Student: The target is a DUF721 domain-containing protein from Porphyromonas, or possibly one domain of it: MVLLLILRTMRHYKTEKIGSLLQKKRYELDVLKLVKQYKELSTAWANIPDPTLQKIKVNHQITQDNTLQIVCPSSVALTYVRQRRDIIESSLRGFMSAHLIKSLEIIIK

The starting binder is a nanobody: QVQLVQSGGGLVQAGGSLRLSCAASVRDFSVYYMGWYRQAPGKQRELVADIEGDGSTNYADSGKGRFTISRDNAKNTVYLQMNRLKPEDTAVYYCHALNSVFGGNEAWGQGTQVTVSS

In silico complex, binder last:
């Protein structure tokens, strides 16, 4: 009787510990997926064939609703980057398709 | 902002070795995923190797078995040891830093030329 209660308690404890490990593992996999996305984005941006665009320091963000945001440092940069939307979309098409990114926004914050 | 300063590189004979270095000016280097990329003339920039804060490494096939990435968190520095160099390894090599926790904050080094002569 007592041994069966001990074994049930140990079974419950083991199950909870496994559940906690799976939650930790999923978080780690989500972080790795996000890191992979940003590494690929950084490479794709660096490969855009526009030397002046490469001199503009922008930030890249991917929103929870899968929008790629190009955040410009100034209104002058915003105007210039927006004028290059077609080459940016063309150059990033493969990245956006591979990561299910549905839209591109060019903004200032 | 992360600033990356590269050193090393240059001209070496085929079969030789080079060690590239990249120093980061950051407060918490250990949270950065560091990498080495290369770009040959007329080609796209490509991954060579990367290393996580915990030391976990990943290598592209082109340098696997010949290249070793490492980091020294006390010196805020990442290294690429390149052995048995081939003329096909000739490229500009770029250091890359990424901190995904803060919305993909990233930086590139200035690039260093590696030229492997036959």
């Amino acid at each position: 009787m007592v041994l069966l209660l001990i074994l049930r308690t140990m079974r419950h404890y083991k199950t909870e510990k496994i559940g906690s490990l799976l939650q930790k593992k999923r978080y780690e996999l989500d972080v790795l997926k996000l890191v992979k996305q940003y590494k690929e984005l950084s490479t794709a941006w660096a490969n855009i064939p526009d030397p002046t665009l490469q001199k503009i320091k922008v930030n890249h963000q991917i929103t929870q609703d899968n929008t790629l945001q190009i955040v410009c440092p100034s209104s002058v940069a915003l105007t210039y980057v927006r004028q290059r939307r077609d080459i940016i979309e063309s150059s990033l098409r493969g990245f956006m398709s591979a990561h299910l990114i549905k839209s591109l926004e060019i903004i200032i914050k | 902002q992360v600033q990356l300063v590269q050193s090393g590189g240059g001209l070496v004979q085929a079969g030789g070795s080079l060690r590239l270095s990249c120093a980061a000016s950051v407060r918490d280097f250990s949270v950065y995923y560091m990498g080495w990329y290369r770009q040959a003339p007329g080609k796209q920039r490509e991954l060579v190797a990367d290393i996580e804060g915990d030391g976990s490494t990943n290598y592209a096939d082109s340098g696997k078995g010949r290249f070793t990435i490492s980091r020294d968190n006390a010196k805020n520095t990442v290294y690429l040891q390149m052995n048995r160099l081939k003329p096909e390894d000739t490229a500009v090599y770029y250091c890359h830093a990424l901190n995904s926790v803060f919305g993909g904050n990233e930086a590139w080094g200035q690039g260093t030329q590696v030229t492997v002569s036959s």

How does it sit?

Tutor: Mostly along a helical stretch of the target. Numbering each chain sequentially, rather than by an antibody scheme, the binder's Tyr33 in CDR1 lies against target Val35 and Lys39, and Asp50 in CDR2 forms a salt bridge with that lysine. In CDR3, Leu98 touches target Val35, Tyr38 and Lys39, while His96 and Glu106 meet Ser42, the glutamate with a hydrogen bond. From the framework, Trp108 covers target Ser42 and Ala46, Gln44 and Arg45 reach the Ala46–Asn47 region, and Gln1 rests on Lys57. All structures and binding changes here are computed, and none is confirmed by measurement.

Student: What happens with Tyr33Val, at the binder ring lying on target Val35 and Lys39?

Tutor: Predicted affinity is lower, and the variant has no reliable pose. Valine is probably too short to cover the same surface. Tyrosine stays.

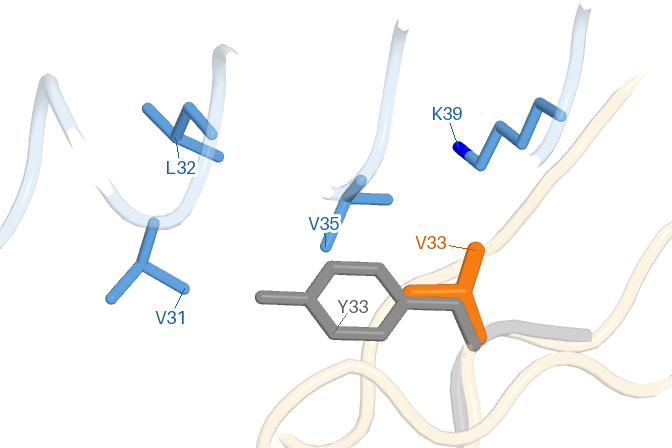
Tyr33Val overlaid on the earlier pose near target Val35 and Lys39, with the old side chain gray, the new one orange and target residues blue. In every panel, a dashed line is a polar contact in that particular model; some don't hold up in repeat predictions, and the text doesn't count them.

Student: Binder Asn99 in CDR3 has no consistent target contact. What about Asn99Gln?

Tutor: Computed binding goes down, and the placement becomes uncertain. The contacts don't explain this, though asparagine may help shape the loop.

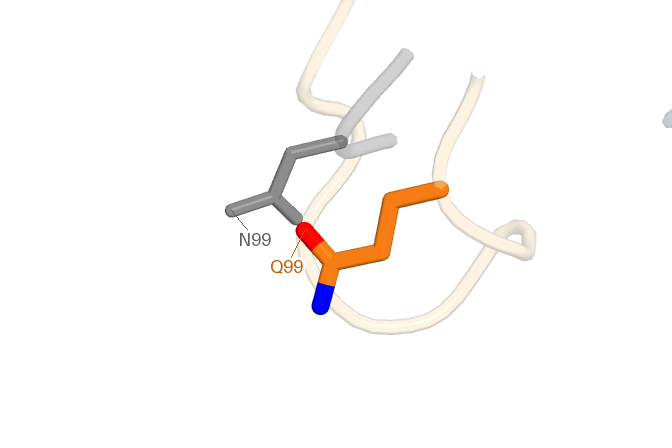
Asn99Gln, with no target residue near enough to draw.

Student: And Gly104Glu, where the binder's CDR3 grazes target Tyr38?

Tutor: It is predicted to diminish binding, with no dependable pose. The loop may need glycine's flexibility, or lack room for a charged side chain.

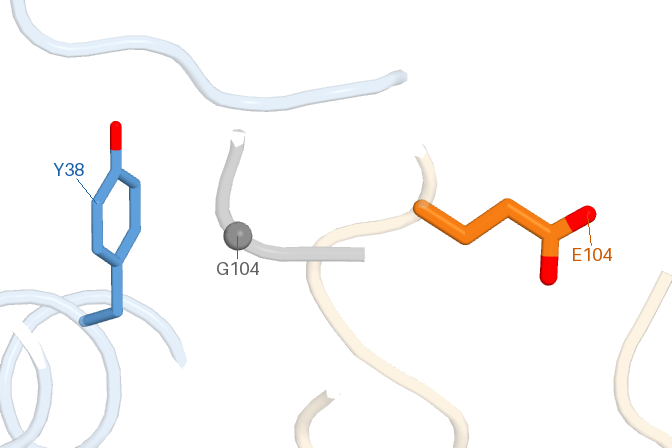
Gly104Glu overlaid on the earlier pose beside target Tyr38.

Student: Its neighbor Gly103 also just brushes target Tyr38. What does Gly103Leu do?

Tutor: Predicted affinity increases greatly. Leu103 settles against target Leu34, Val35 and Tyr38, while binder Leu98 gives up its contact with Val35. The leucine probably buries a hydrophobic patch on the helix that glycine leaves uncovered. This becomes the best design so far.

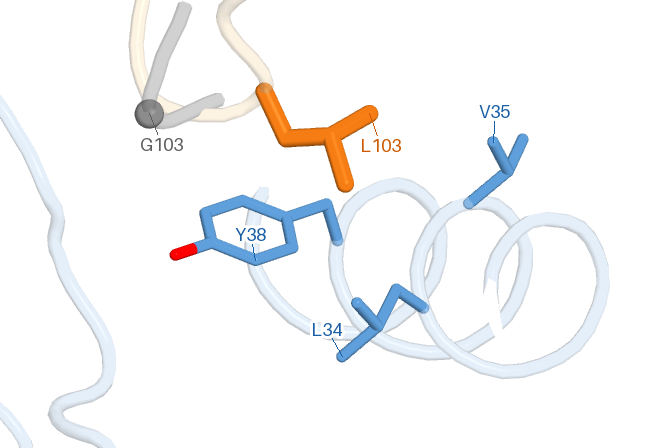
Gly103Leu with target Leu34, Val35 and Tyr38.

Student: How about Tyr33Phe with Ser100Gly? The tyrosine lies on target Val35 and Lys39, and the serine makes no lasting contact.

Tutor: Computed binding goes up, and both swaps are carried forward. Phe33 keeps the same partners, and Gly100 stays clear of the target. A less polar ring may suit Val35, or glycine may relax the loop, but their effects can't be separated.

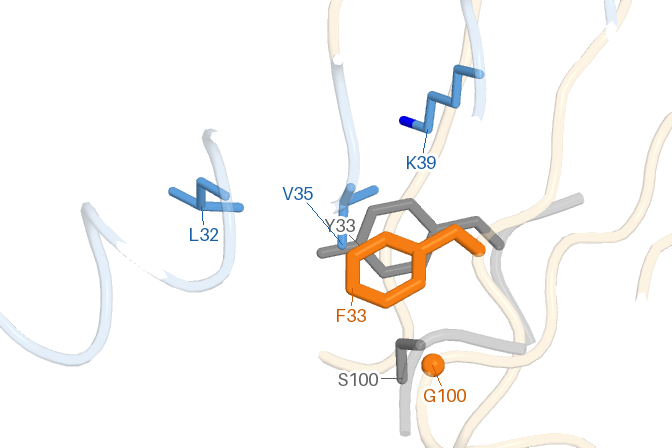
Tyr33Phe and Ser100Gly, with target Leu32, Val35 and Lys39.

Student: What about Asp50Tyr with Phe102Ile? The aspartate pairs with target Lys39, while the phenylalanine has no regular partner on the target.

Tutor: Predicted affinity is far lower, and no convincing pose emerges. Tyrosine cannot form the salt bridge, which is a plausible cause, although this pair alone doesn't clear Phe102Ile.

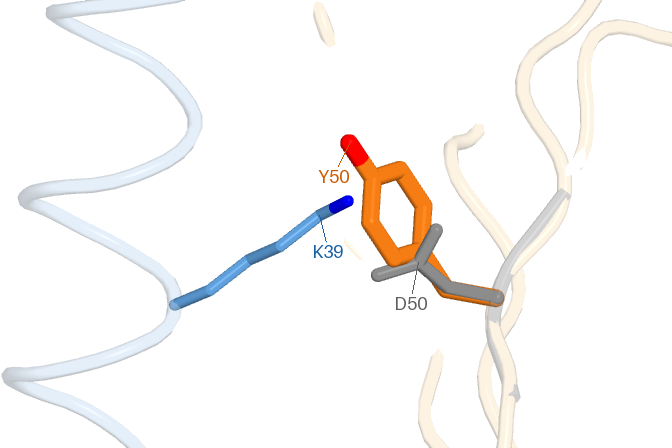
Asp50Tyr overlaid on the earlier pose beside target Lys39.

Student: In the best design so far, binder Glu106 leans on target Ser42. How does Glu106Ala fare?

Tutor: It is predicted to boost binding, so it is kept. The backbone of Ala106 hydrogen-bonds to target Lys57, binder His96 gains a hydrogen bond to Ser42, and the backbone of binder Gly104 bonds with that of target His60, in a strand. Trimming the glutamate seems to let CDR3 seat more closely.

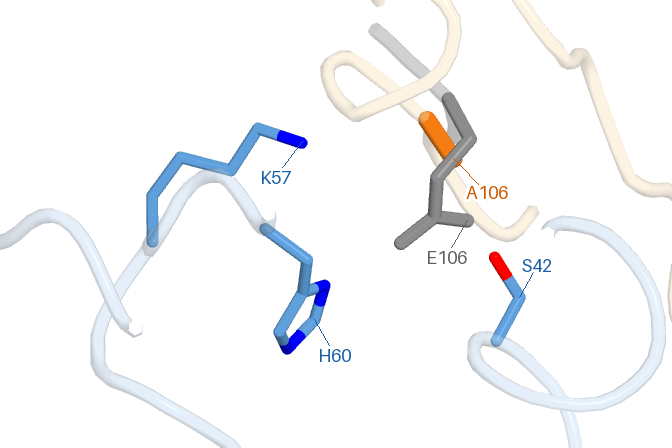
Glu106Ala with target Ser42, Lys57 and His60.

Student: Binder Val101 skims target Leu4, and Gly104 now has that backbone bond to His60. What comes of Val101Phe with Gly104Thr?

Tutor: Computed binding goes down sharply. Phe101 meets target Leu5, and Thr104 touches Gln61 but lacks the His60 bond. Losing that bond could be the cost, though the larger ring may contribute.

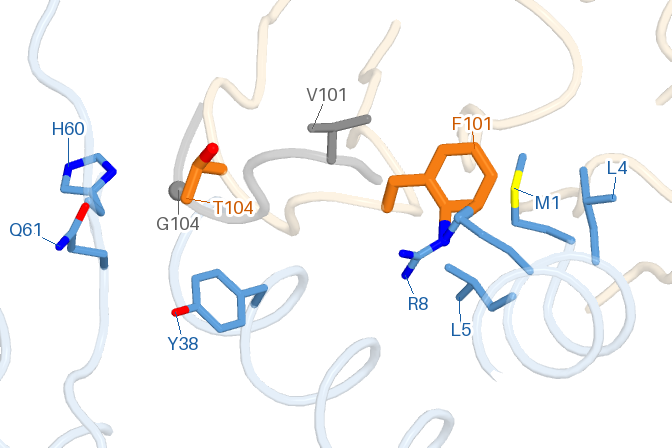
Val101Phe and Gly104Thr, with target residues including Leu4, Leu5, His60 and Gln61.

Student: And Val101Tyr with Gly104Ser, starting from those same Leu4 and His60 contacts?

Tutor: Predicted affinity again decreases steeply, this time without a trustworthy pose. Even serine may be too much at 104, but both pairs also put an aromatic ring at 101, so either position could be responsible.

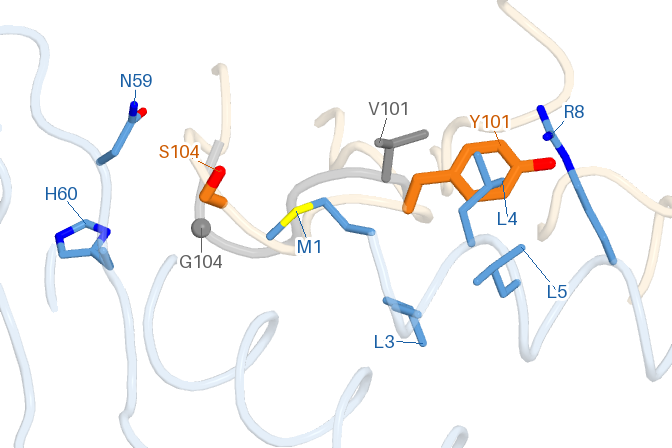
Val101Tyr and Gly104Ser overlaid on the earlier pose near target Leu4, Asn59 and His60.

Student: What about Phe33Ala with Leu103Gly? Phe33 covers target Val35 and Lys39, and Leu103 covers Leu34, Val35 and Tyr38.

Tutor: The pair is predicted to diminish binding greatly, and the binder finds no clear placement. Both swaps strip hydrophobic bulk from around target Val35, probably leaving too little to hold the helix.

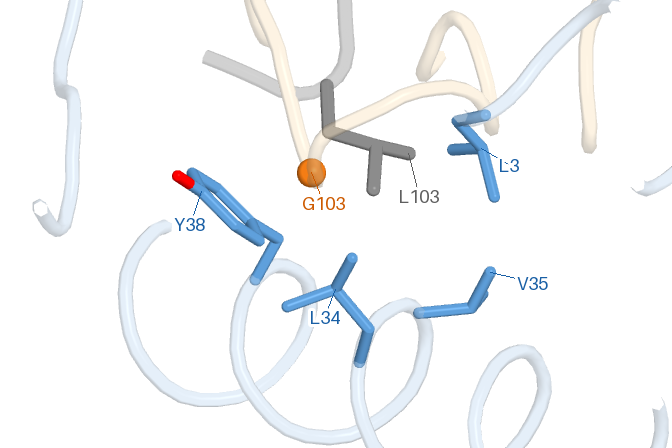
Leu103Gly overlaid on the earlier pose near target Leu34, Val35 and Tyr38.

Student: And Phe102Ser with Gly104Phe? Phe102 has no stable contact, while Gly104 bonds to the backbone of target His60.

Tutor: Predicted affinity is much lower. Ser102 stays off the target, and Phe104 touches Gln61 without the His60 bond. Phe102Ser may share the blame, but together with the lone glutamate swap, the pattern suggests that 104 needs glycine.

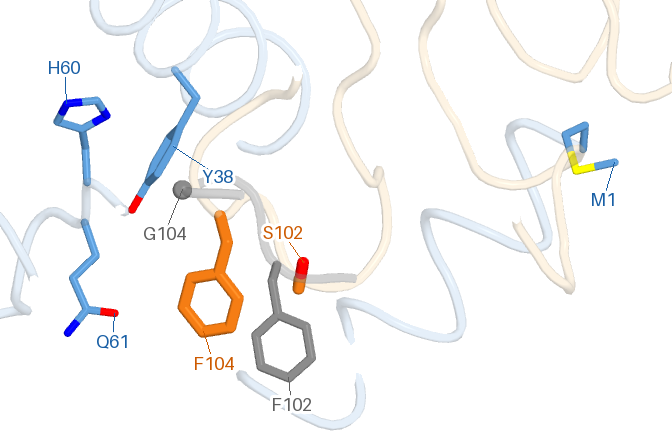
Gly104Phe and Phe102Ser, with target Tyr38, His60 and Gln61.

Student: What does Asp50Glu do, at the binder's salt bridge to target Lys39?

Tutor: Computed binding is about the same. Glu50 forms the bridge too, presumably because the flexible lysine can accommodate a longer acid. The best design so far keeps aspartate.

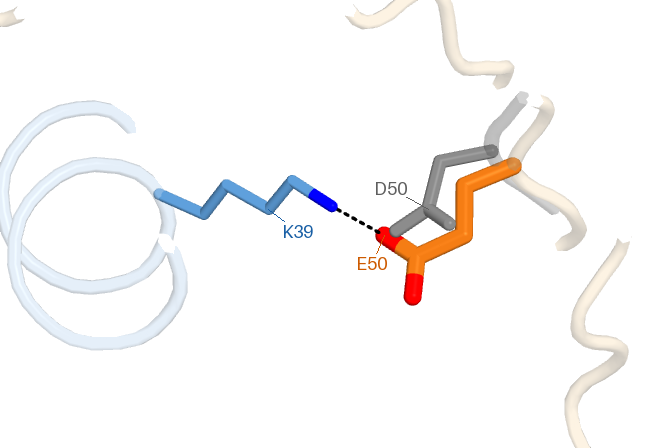
Asp50Glu with target Lys39.

Student: How about Val31Ala with Leu98Gly? The binder's Val31 in CDR1 grazes target Leu4, and Leu98 rests on Tyr38.

Tutor: Predicted affinity decreases a great deal, and the pose is unreliable. Removing the leucine from Tyr38 and loosening the loop seems the likelier cause, but neither swap is isolated.

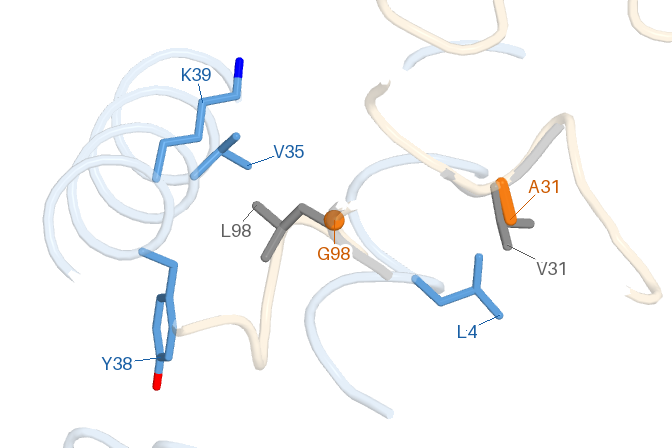
Leu98Gly and Val31Ala overlaid on the earlier pose near target Leu4, Val35, Tyr38 and Lys39.

Student: What about Gly53Ser with Val101Leu? Gly53 in CDR2 has no persistent contact, and Val101 only skims target Leu4.

Tutor: Predicted affinity is essentially unchanged. Ser53 remains off the target, while Leu101 makes fuller contact with Leu4. That contact may be too peripheral to matter, unless the swaps offset each other. Neither is kept.

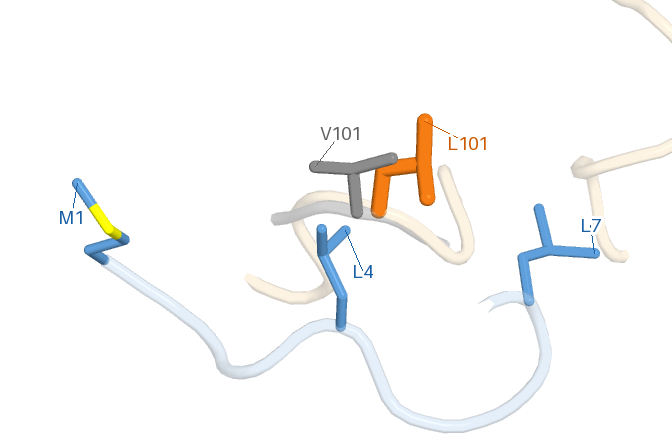
Val101Leu with target Met1, Leu4 and Leu7.

Student: And Phe33Asp with Glu52Leu? Phe33 lies on target Val35 and Lys39, and Glu52 in CDR2 brushes Leu32.

Tutor: Computed binding goes far down, with no well-defined pose. An acid near Lys39 might look attractive, but aspartate offers Val35 no hydrophobic surface. That fits the other variants lacking a ring at 33, although Glu52Leu could also matter.

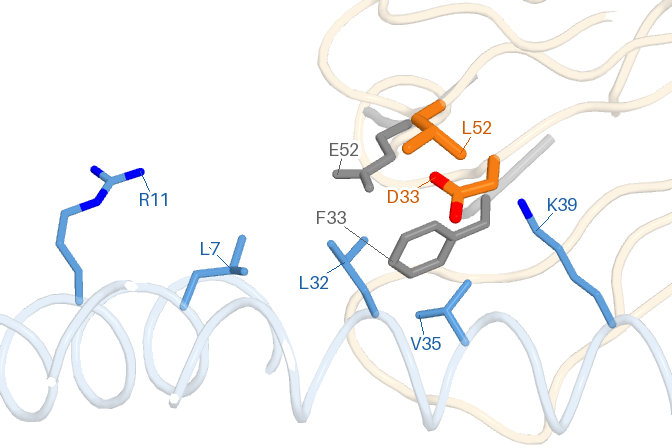
Phe33Asp and Glu52Leu, with target residues including Leu32, Val35 and Lys39.

Student: Binder Leu98 sits against target Tyr38. What happens with Leu98Phe?

Tutor: Predicted affinity is far lower. Phe98 reaches target Val35, Tyr38 and Lys39, but the binder shifts. Its Leu103 leaves Leu34 and picks up Leu41 and Trp45, and its Phe102 backbone bonds to Tyr38. Meanwhile Phe33 loses Lys39, and His96 no longer nestles against Ser42. The ring is probably too bulky, gaining contacts by displacing a better arrangement.

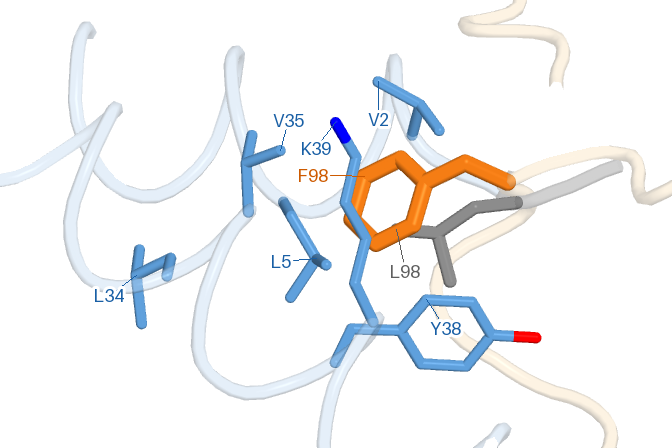
Leu98Phe with target residues including Leu34, Val35, Tyr38 and Lys39.

Student: What about Asp50Tyr by itself, replacing the binder's partner for target Lys39?

Tutor: It is predicted to diminish binding severely, leaving no credible pose. So this swap is enough for a large loss without Phe102Ile. Since glutamate is tolerated, the position probably needs a negative charge, though tyrosine's bulk may also hurt.

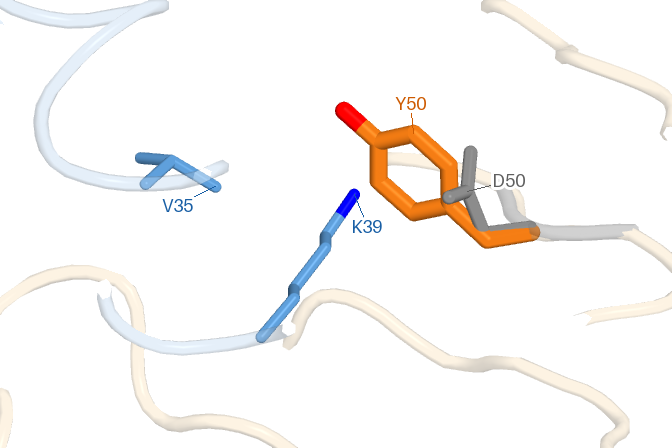
Asp50Tyr overlaid on the earlier pose near target Val35 and Lys39.

Student: Binder Gly100 makes no steady contact with the target. How does Gly100Trp fare?

Tutor: Computed binding goes down. Trp100 does reach target Leu5 and Arg8, so added contact alone is not enough. The large ring may restrict the loop or crowd the target's N-terminal segment.

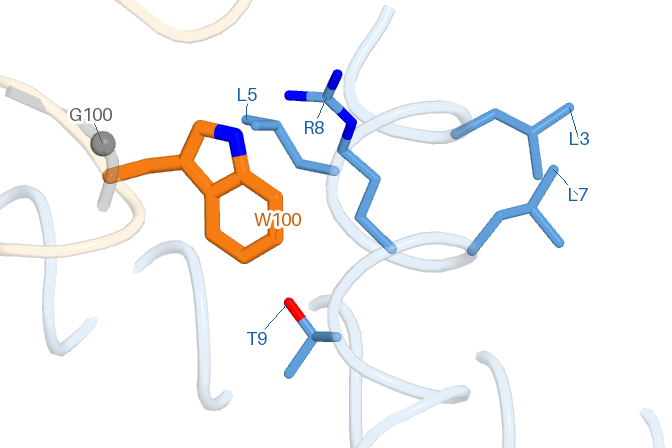
Gly100Trp with target residues including Leu5 and Arg8.

Student: And Leu103Gly alone, where the binder meets target Leu34, Val35 and Tyr38?

Tutor: Predicted affinity decreases sharply. Gly103 only grazes Tyr38, leaving the patch uncovered. This mirrors the gain on introducing leucine and supports the idea that covering those residues matters.

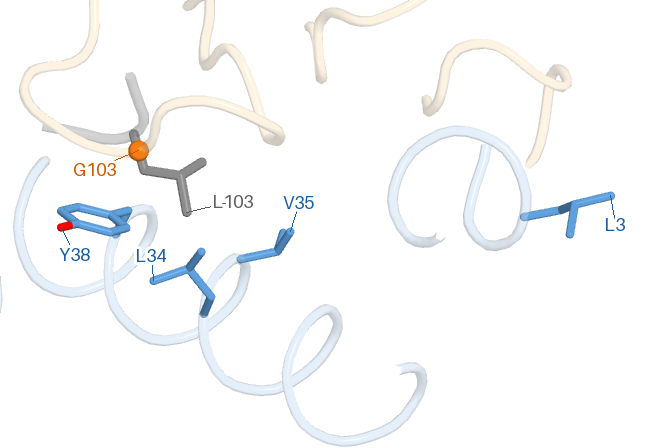
Leu103Gly with target Leu3, Leu34, Val35 and Tyr38.

Student: Which design is best overall?

Tutor: The one carrying Tyr33Phe, Ser100Gly, Gly103Leu and Glu106Ala: QVQLVQSGGGLVQAGGSLRLSCAASVRDFSVYFMGWYRQAPGKQRELVADIEGDGSTNYADSGKGRFTISRDNAKNTVYLQMNRLKPEDTAVYYCHALNGVFLGNAAWGQGTQVTVSS

Its predicted affinity is far higher than that of the starting design, though the modelled interface is only moderately certain.

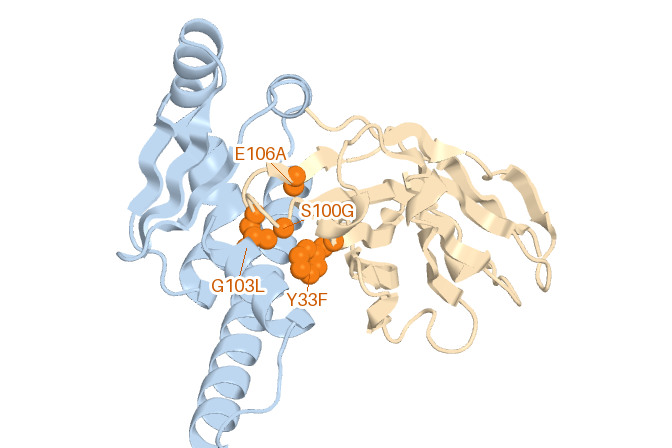
The whole final complex, with the target pale blue, the binder pale orange and side chains that differ from the start as orange spheres.

Student: So what does this target want from a binder?

Tutor: The predictions favor well-fitted hydrophobic cover on its helix: leucine at binder position 103 over target Leu34, Val35 and Tyr38, leucine at 98 against Tyr38, and an aromatic ring at 33 over Val35 and Lys39. They also favor an acid at 50, aspartate or glutamate, to pair with Lys39.

Small residues suit the end of CDR3. Glycine at 104 and alanine at 106 let the binder's backbone bond to target His60 and Lys57, while His96 bonds to Ser42. The framework contacts from Gln1, Gln44, Arg45 and Trp108 persist, but no variant tests them.

The predictions argue against shrinking the hydrophobic side chains at 33 and 103, replacing the acid at 50 with tyrosine, or giving 104 a side chain. They also disfavor lengthening Asn99 to glutamine and putting bulky rings at 98 or 100, even when those rings touch more of the target.